# Side-chain swaps in a minibinder against a Herpetosiphon DUF2218 protein

The target was a DUF2218 domain-containing protein from Herpetosiphon, or possibly one domain of it. Its binding site was largely helical and mixed charged, polar and aromatic side chains.

Target sequence: MQSQATIPTALGSSYIKKLCKHYAHKIKVEYDDQQGTAYFAMGTCAMQAEAERLIFVIDAETSEAIGAIQHIMDEHFEQFAFREKLKIEWQAVEAE

Starting minibinder, 87 residues: MSEAELKAAKFVEAMASIAKEFGDDEAAEEILNVGEDFLDGDDPVEEVVFMVMFGAIKRVPDPEAKERLKKVAKEMYPDEYEEFLNQ

Structure prediction before any mutation:
Amino acid sequence: MQSQATIPTALGSSYIKKLCKHYAHKIKVEYDDQQGTAYFAMGTCAMQAEAERLIFVIDAETSEAIGAIQHIMDEHFEQFAFREKLKIEWQAVEAE
Amino acid sequence: MSEAELKAAKFVEAMASIAKEFGDDEAAEEILNVGEDFLDGDDPVEEVVFMVMFGAIKRVPDPEAKERLKKVAKEMYPDEYEEFLNQ
């Protein structure tokens, strides 16, 4: 199951690095200046920075796991993107 | 560390200490991690201050703890606190 979001921002690289650095205290992360992956216990969130947008993709086995990861991302992204006043708008991605 | 960074480090410790006083060890740890991760980095100190305000005031659920956290934020960073309230 997947959920995704696209966020209009030129600061996607900065947000990926902040999110991943913060999550690294508790979970495995892999990231560079333009992309990252957070390996939560219940699924993954992939992150991609483009020049004017930031893309998140959650992959998990259940709707409950998707919601849990969405909540974690919502809280931390809102925290780190506070001054841009950005919020994540999640969309379900149905397989076939 | 600059004087601005030293002030922000004290703010991090004060906010985390209040969270811990009210039994919210997870919030206290996350607040301390924000300071450890970002204060000596490339981020403006002001951005770290907002991240700390959010992690403390929005996340600590105890109403008495929230009022103590707000008092510290208003005392140490009155302009940033007003901006935080208007979000």

The site spanned two target stretches, K18 to K26 and E75 to K85. Each round made two swaps in the working design, the best binder so far, and was compared with it. All structures and outcomes came from computational prediction, and none was measured.

## Round 1: F54→N and Q87→Y

With F54→N and Q87→Y, the design ranked far worse. In binder helix 3, F54 had rested against target E78, Q79 and F82, whereas the smaller asparagine reached only Q79. Tyrosine kept the binder terminus against target F82 and K85, so the lost ring was the likelier cause.

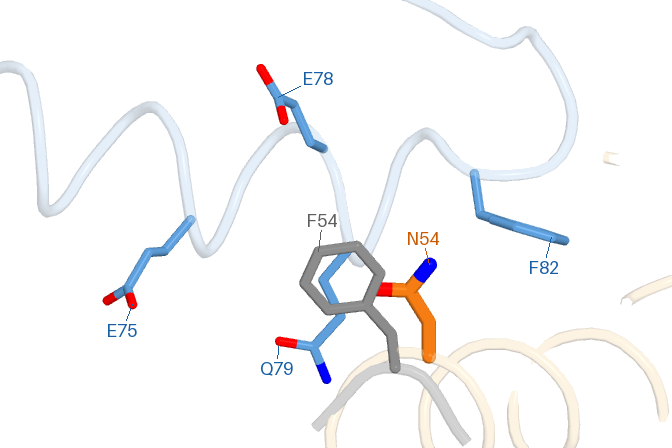
F54→N near target E75, E78, Q79 and F82, with the old side chain gray, the new one orange and target residues blue. In every panel, a dashed line is a polar contact in that particular model; a bond that most other predictions lack is treated as absent in the text.

## Round 2: D43→G and R59→N

D43→G and R59→N were predicted to impair binding. Glycine removed a binder loop's salt bridge to target K18, and asparagine gave up the arginine's hydrogen bonds to target Q79 and the E75 backbone. Either loss could have mattered.

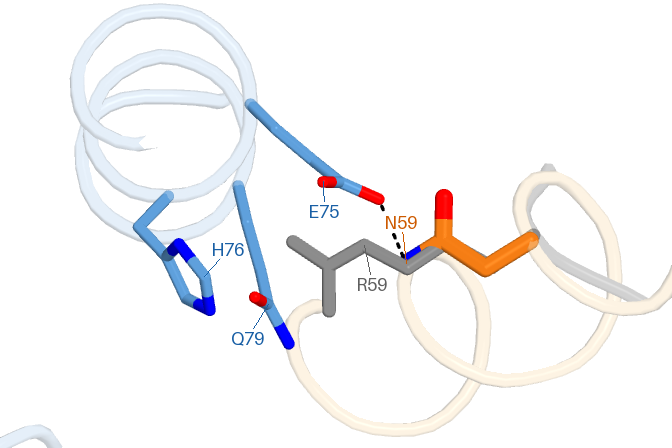
R59→N beside target E75, H76 and Q79.

## Round 3: F38→P and E46→R

The modelled interface deteriorated sharply with F38→P and E46→R, and the binder could not be placed reliably. F38 had contacted target K18, K21 and F80, while E46 had paired with target R83. Proline may have distorted binder helix 2, and arginine may have repelled R83.

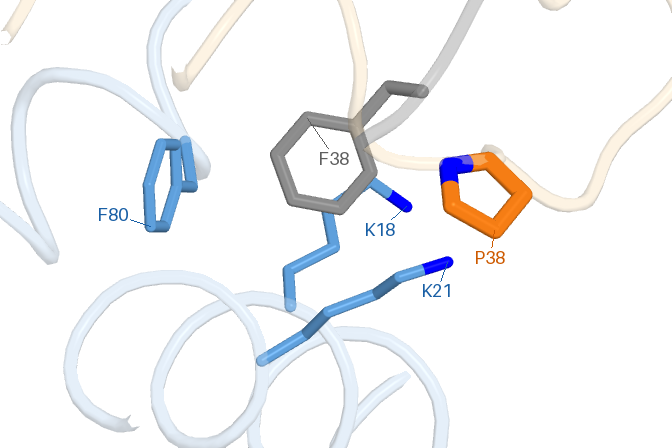
F38→P laid onto the earlier design's pose, with target K18, K21 and F80.

## Round 4: E47→Y and F84→V

E47→Y with F84→V left the ranking essentially unchanged, and neither was kept. E47 had only grazed target R83, whereas tyrosine lay against target K18 and R83 and hydrogen-bonded to the F80 backbone. Valine preserved the contact with target F82. The added contacts brought no evident net benefit.

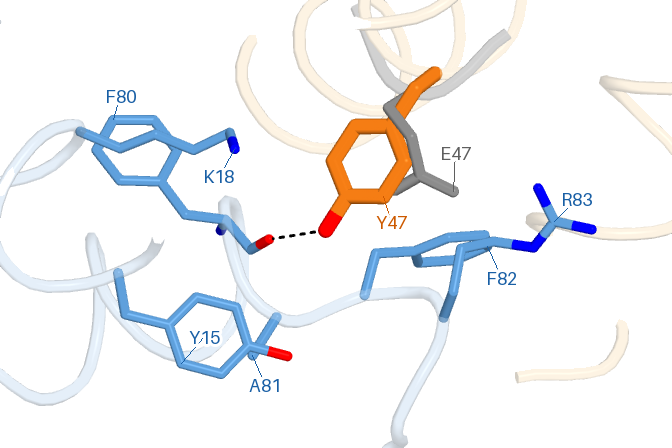
E47→Y among target K18, F80, F82 and R83.

## Round 5: D37→Y and F54→H

Predicted affinity was much lower after D37→Y and F54→H. Tyrosine retained the backbone hydrogen bond to target K21 but lost the aspartate's packing against K21 and H25 and its hydrogen bond to H25. Histidine touched the same target residues as F54, although its more polar ring may have suited them less.

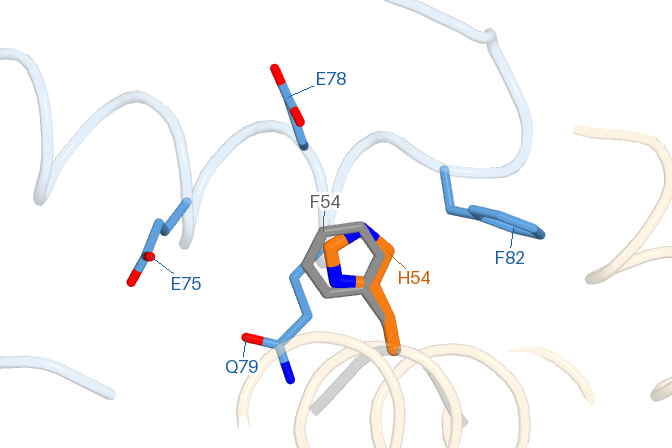
F54→H facing target E78, Q79 and F82.

## Round 6: N33→Q and D37→W

N33→Q and D37→W ranked far lower, with no dependable binding geometry. Both original residues had leaned on target H25 from binder helix 2. Larger side chains, especially tryptophan, may not have fitted there.

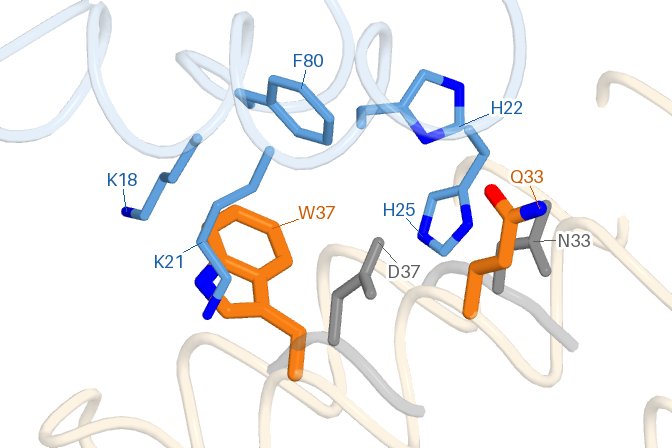
D37→W and N33→Q near target K21, H22 and H25.

## Round 7: F54→R and K58→R

The variant carrying F54→R and K58→R ranked worse. Binder position 58, previously without a stable contact, gained a salt bridge to target E78, and R54 hydrogen-bonded to that residue's backbone. These polar links apparently did not repay the ring's lost packing against target E78, Q79 and F82.

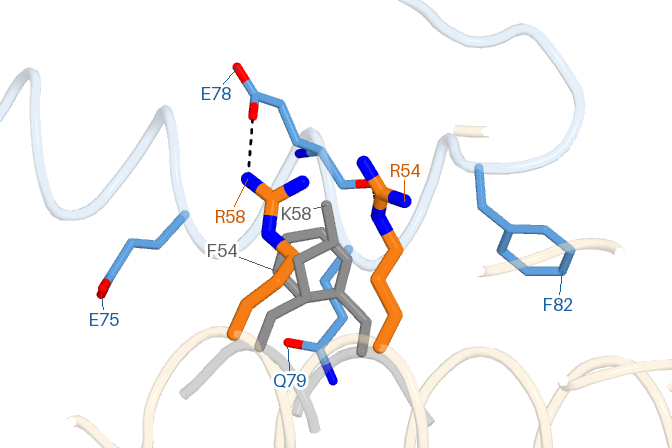
F54→R and K58→R beside target E78, Q79 and F82.

## Round 8: E30→L and V34→N

E30→L and V34→N were predicted to impair binding severely, and the pose became uncertain. Both original residues had only skimmed the target around H22, so their contacts did not explain the size of the drop.

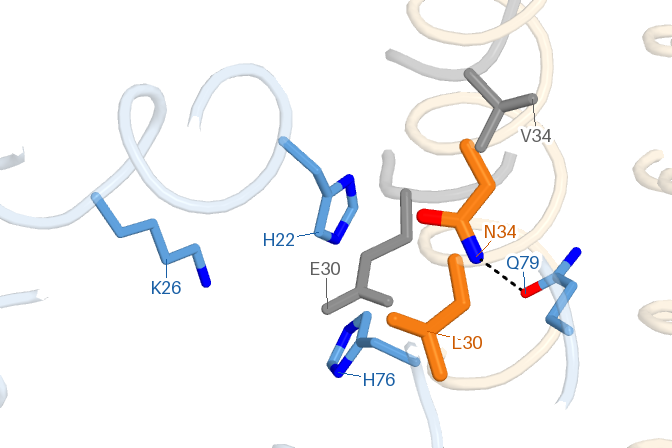
V34→N and E30→L with target H22, K26, H76 and Q79.

## Round 9: F38→W and G55→K

Combining F38→W with G55→K gave a much lower rank and no reliable placement. Tryptophan enlarged a ring already lying against target K18, K21 and F80, while lysine added a long chain where glycine had just brushed target Q79. Crowding was plausible at either position.

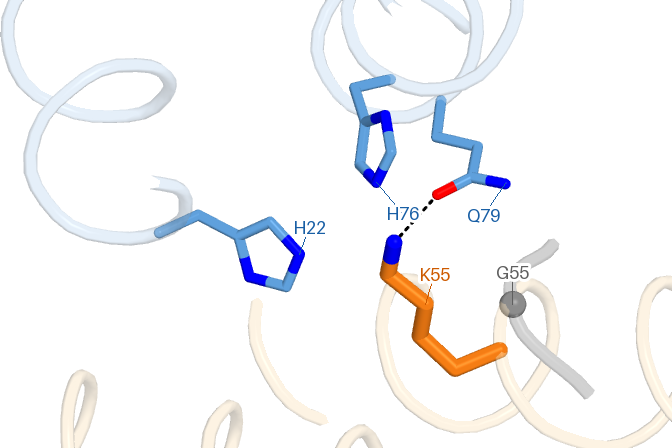
G55→K near target H22, H76 and Q79.

## Round 10: V12→T and F54→Y

The modelled interface improved with V12→T and F54→Y, and both entered the working design. Position 12, in binder helix 1, had no lasting target contact before or after. Tyrosine kept the aromatic packing against target E78, Q79 and F82. Its hydroxyl may have suited this partly polar patch, but no new contact accounted for the gain.

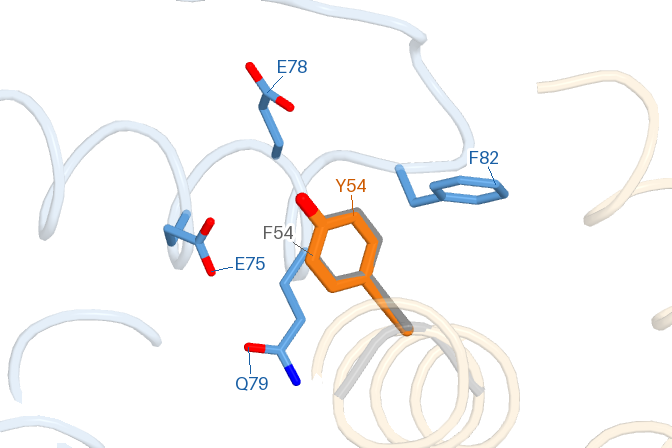
F54→Y facing target E78, Q79 and F82.

## Round 11: E47→D and F50→I

Predicted affinity was higher with E47→D and F50→I, and both were carried forward. In the working design, E47 had formed a salt bridge with target R83, which aspartate maintained while also touching target F82. Isoleucine kept the phenylalanine's contact with F82 but released R83. Binder M51 also reached F82, and binder K58 paired with target E78, suggesting that the smaller residues let helix 3 settle differently.

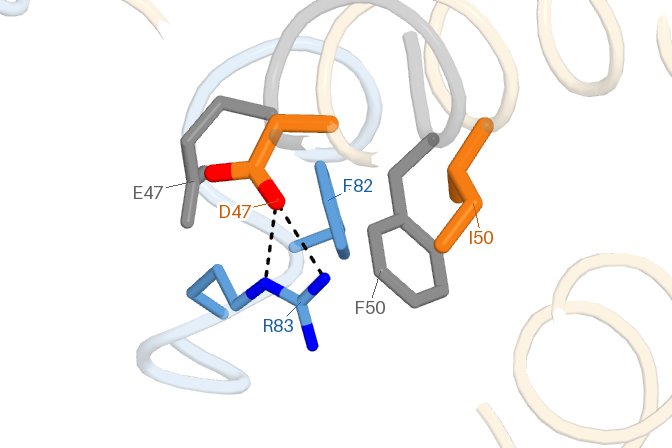
E47→D and F50→I beside target F82 and R83.

## Round 12: D47→Q and M51→V

D47→Q and M51→V ranked far worse. Neutral glutamine exchanged the salt bridge to target R83 for a hydrogen bond to the target F80 backbone. Valine still met target Q79 and F80, but neither new residue reached F82. Lost charge and reduced packing may both have contributed.

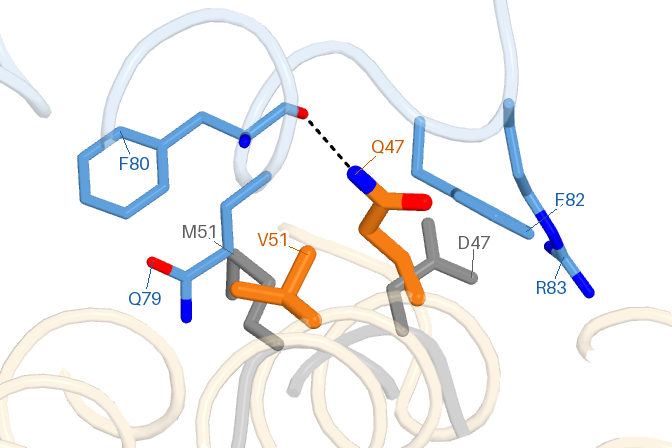
M51→V and D47→Q with target Q79, F80, F82 and R83.

## Round 13: F38→A and Y54→K

After F38→A and Y54→K, the modelled interface deteriorated. Alanine lost the ring's contacts with target K18 and F80, while lysine stayed against target Q79 and F82 but no longer covered E78. Removing two aromatic rings probably left less surface buried.

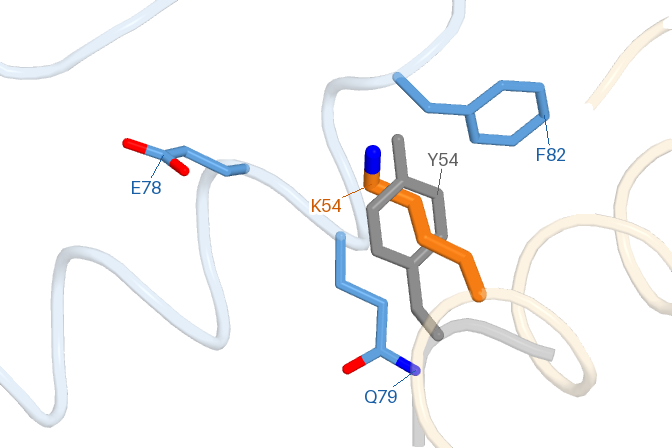
Y54→K near target E78, Q79 and F82.

## Round 14: G55→S and E83→R

Predicted affinity held about level with G55→S and E83→R, so the working design stayed as it was. Serine turned a marginal contact with target Q79 into a hydrogen bond. In binder helix 5, arginine replaced a salt bridge to target R83 with a nearby like charge. The effects may have cancelled, or both may have been small.

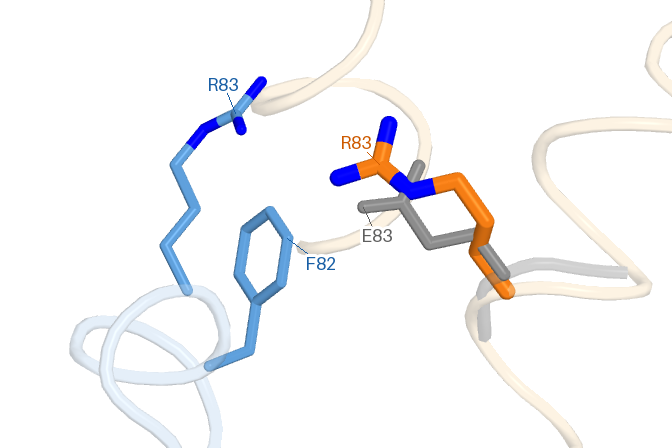
Binder swap E83→R beside target F82 and R83.

## Round 15: E29→Q and V34→Y

E29→Q and V34→Y sent the design far down the ranking. Glutamine lost only a faint contact with target K26. Tyrosine, unlike valine, engaged target H22, Q79 and F80 closely and hydrogen-bonded to Q79. These contacts offered no clear reason for the decline.

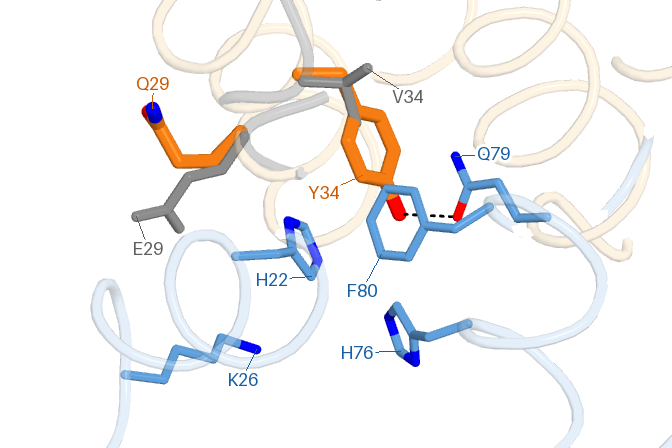
V34→Y and E29→Q among target H22, K26, Q79 and F80.

## Round 16: F38→L and M51→Y

F38→L together with M51→Y lowered predicted affinity. Leucine preserved the contacts with target K18 and F80. Tyrosine kept the backbone hydrogen bond to target Q79 but packed only against F80, where methionine had also covered Q79 and F82. A flexible chain may have followed this surface better than a rigid ring.

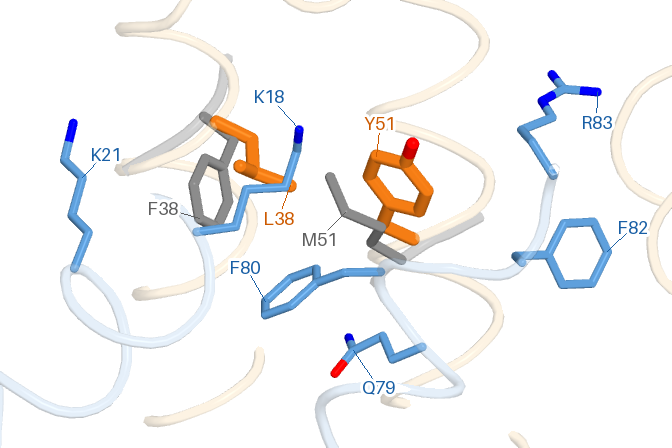
M51→Y and F38→L near target K18, Q79, F80 and F82.

## Round 17: N86→E and Q87→W

With N86→E and Q87→W, the modelled interface deteriorated markedly. Binder position 86 remained at the edge of target K85, and the terminal tryptophan added K85 to an existing contact with target F82. Binder E30 lost its packing against target H22, but these changes hardly explained so large a fall.

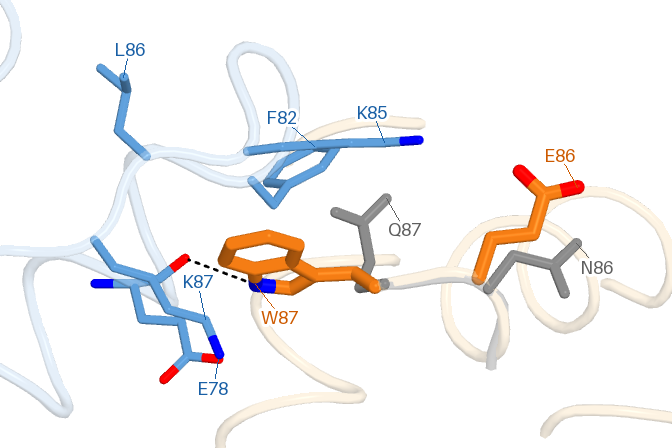
Q87→W and N86→E beside target F82 and K85.

## Round 18: D43→I and R59→V

D43→I and R59→V ranked lower. Isoleucine still touched target K18 and valine scarcely reached target E75, but both salt bridges were gone. As in round 2, this suggested that at least one of these charges was useful.

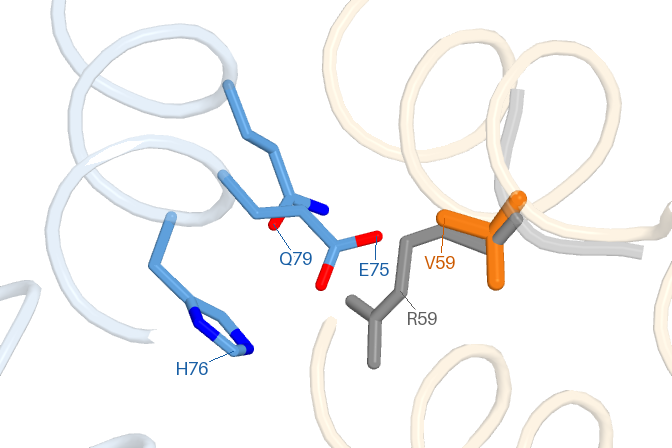
R59→V with target E75, H76 and Q79.

## The design with V12→T, E47→D, F50→I and F54→Y

The best design overall came from round 11 and included the swaps of round 10. It ranked far better than the start, and its interface was predicted with confidence.

Final sequence: MSEAELKAAKFTEAMASIAKEFGDDEAAEEILNVGEDFLDGDDPVEDVVIMVMYGAIKRVPDPEAKERLKKVAKEMYPDEYEEFLNQ

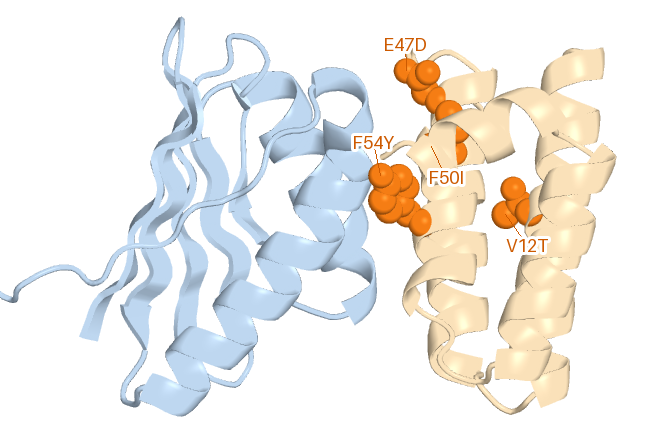
The whole final complex, with the target pale blue, the binder pale orange and side chains that differ from the start as orange spheres.

## What the predictions favored against this target

Because swaps came in pairs, preferences at single positions remained inferences. The predictions favored a nonpolar core over target Q79, F80 and F82. The binder supplied it with tyrosine or phenylalanine at 54, flexible methionine at 51, isoleucine at 50 and phenylalanine at 38.

Around that core, they favored complementary polar groups. Binder D37 hydrogen-bonded to target H25, and binder D43, D47, K58 and R59 paired with target K18, R83, E78 and E75, respectively.

The changes to avoid were those found in lower-ranked variants: asparagine, histidine or a positive charge at binder position 54, bulky rings at 34, 37 or 87, replacement of F38 or M51, and joint removal of the charges at 43 and 59. Extra contacts alone did not reliably raise predicted affinity, and the favored designs arose from conservative swaps that preserved side-chain character.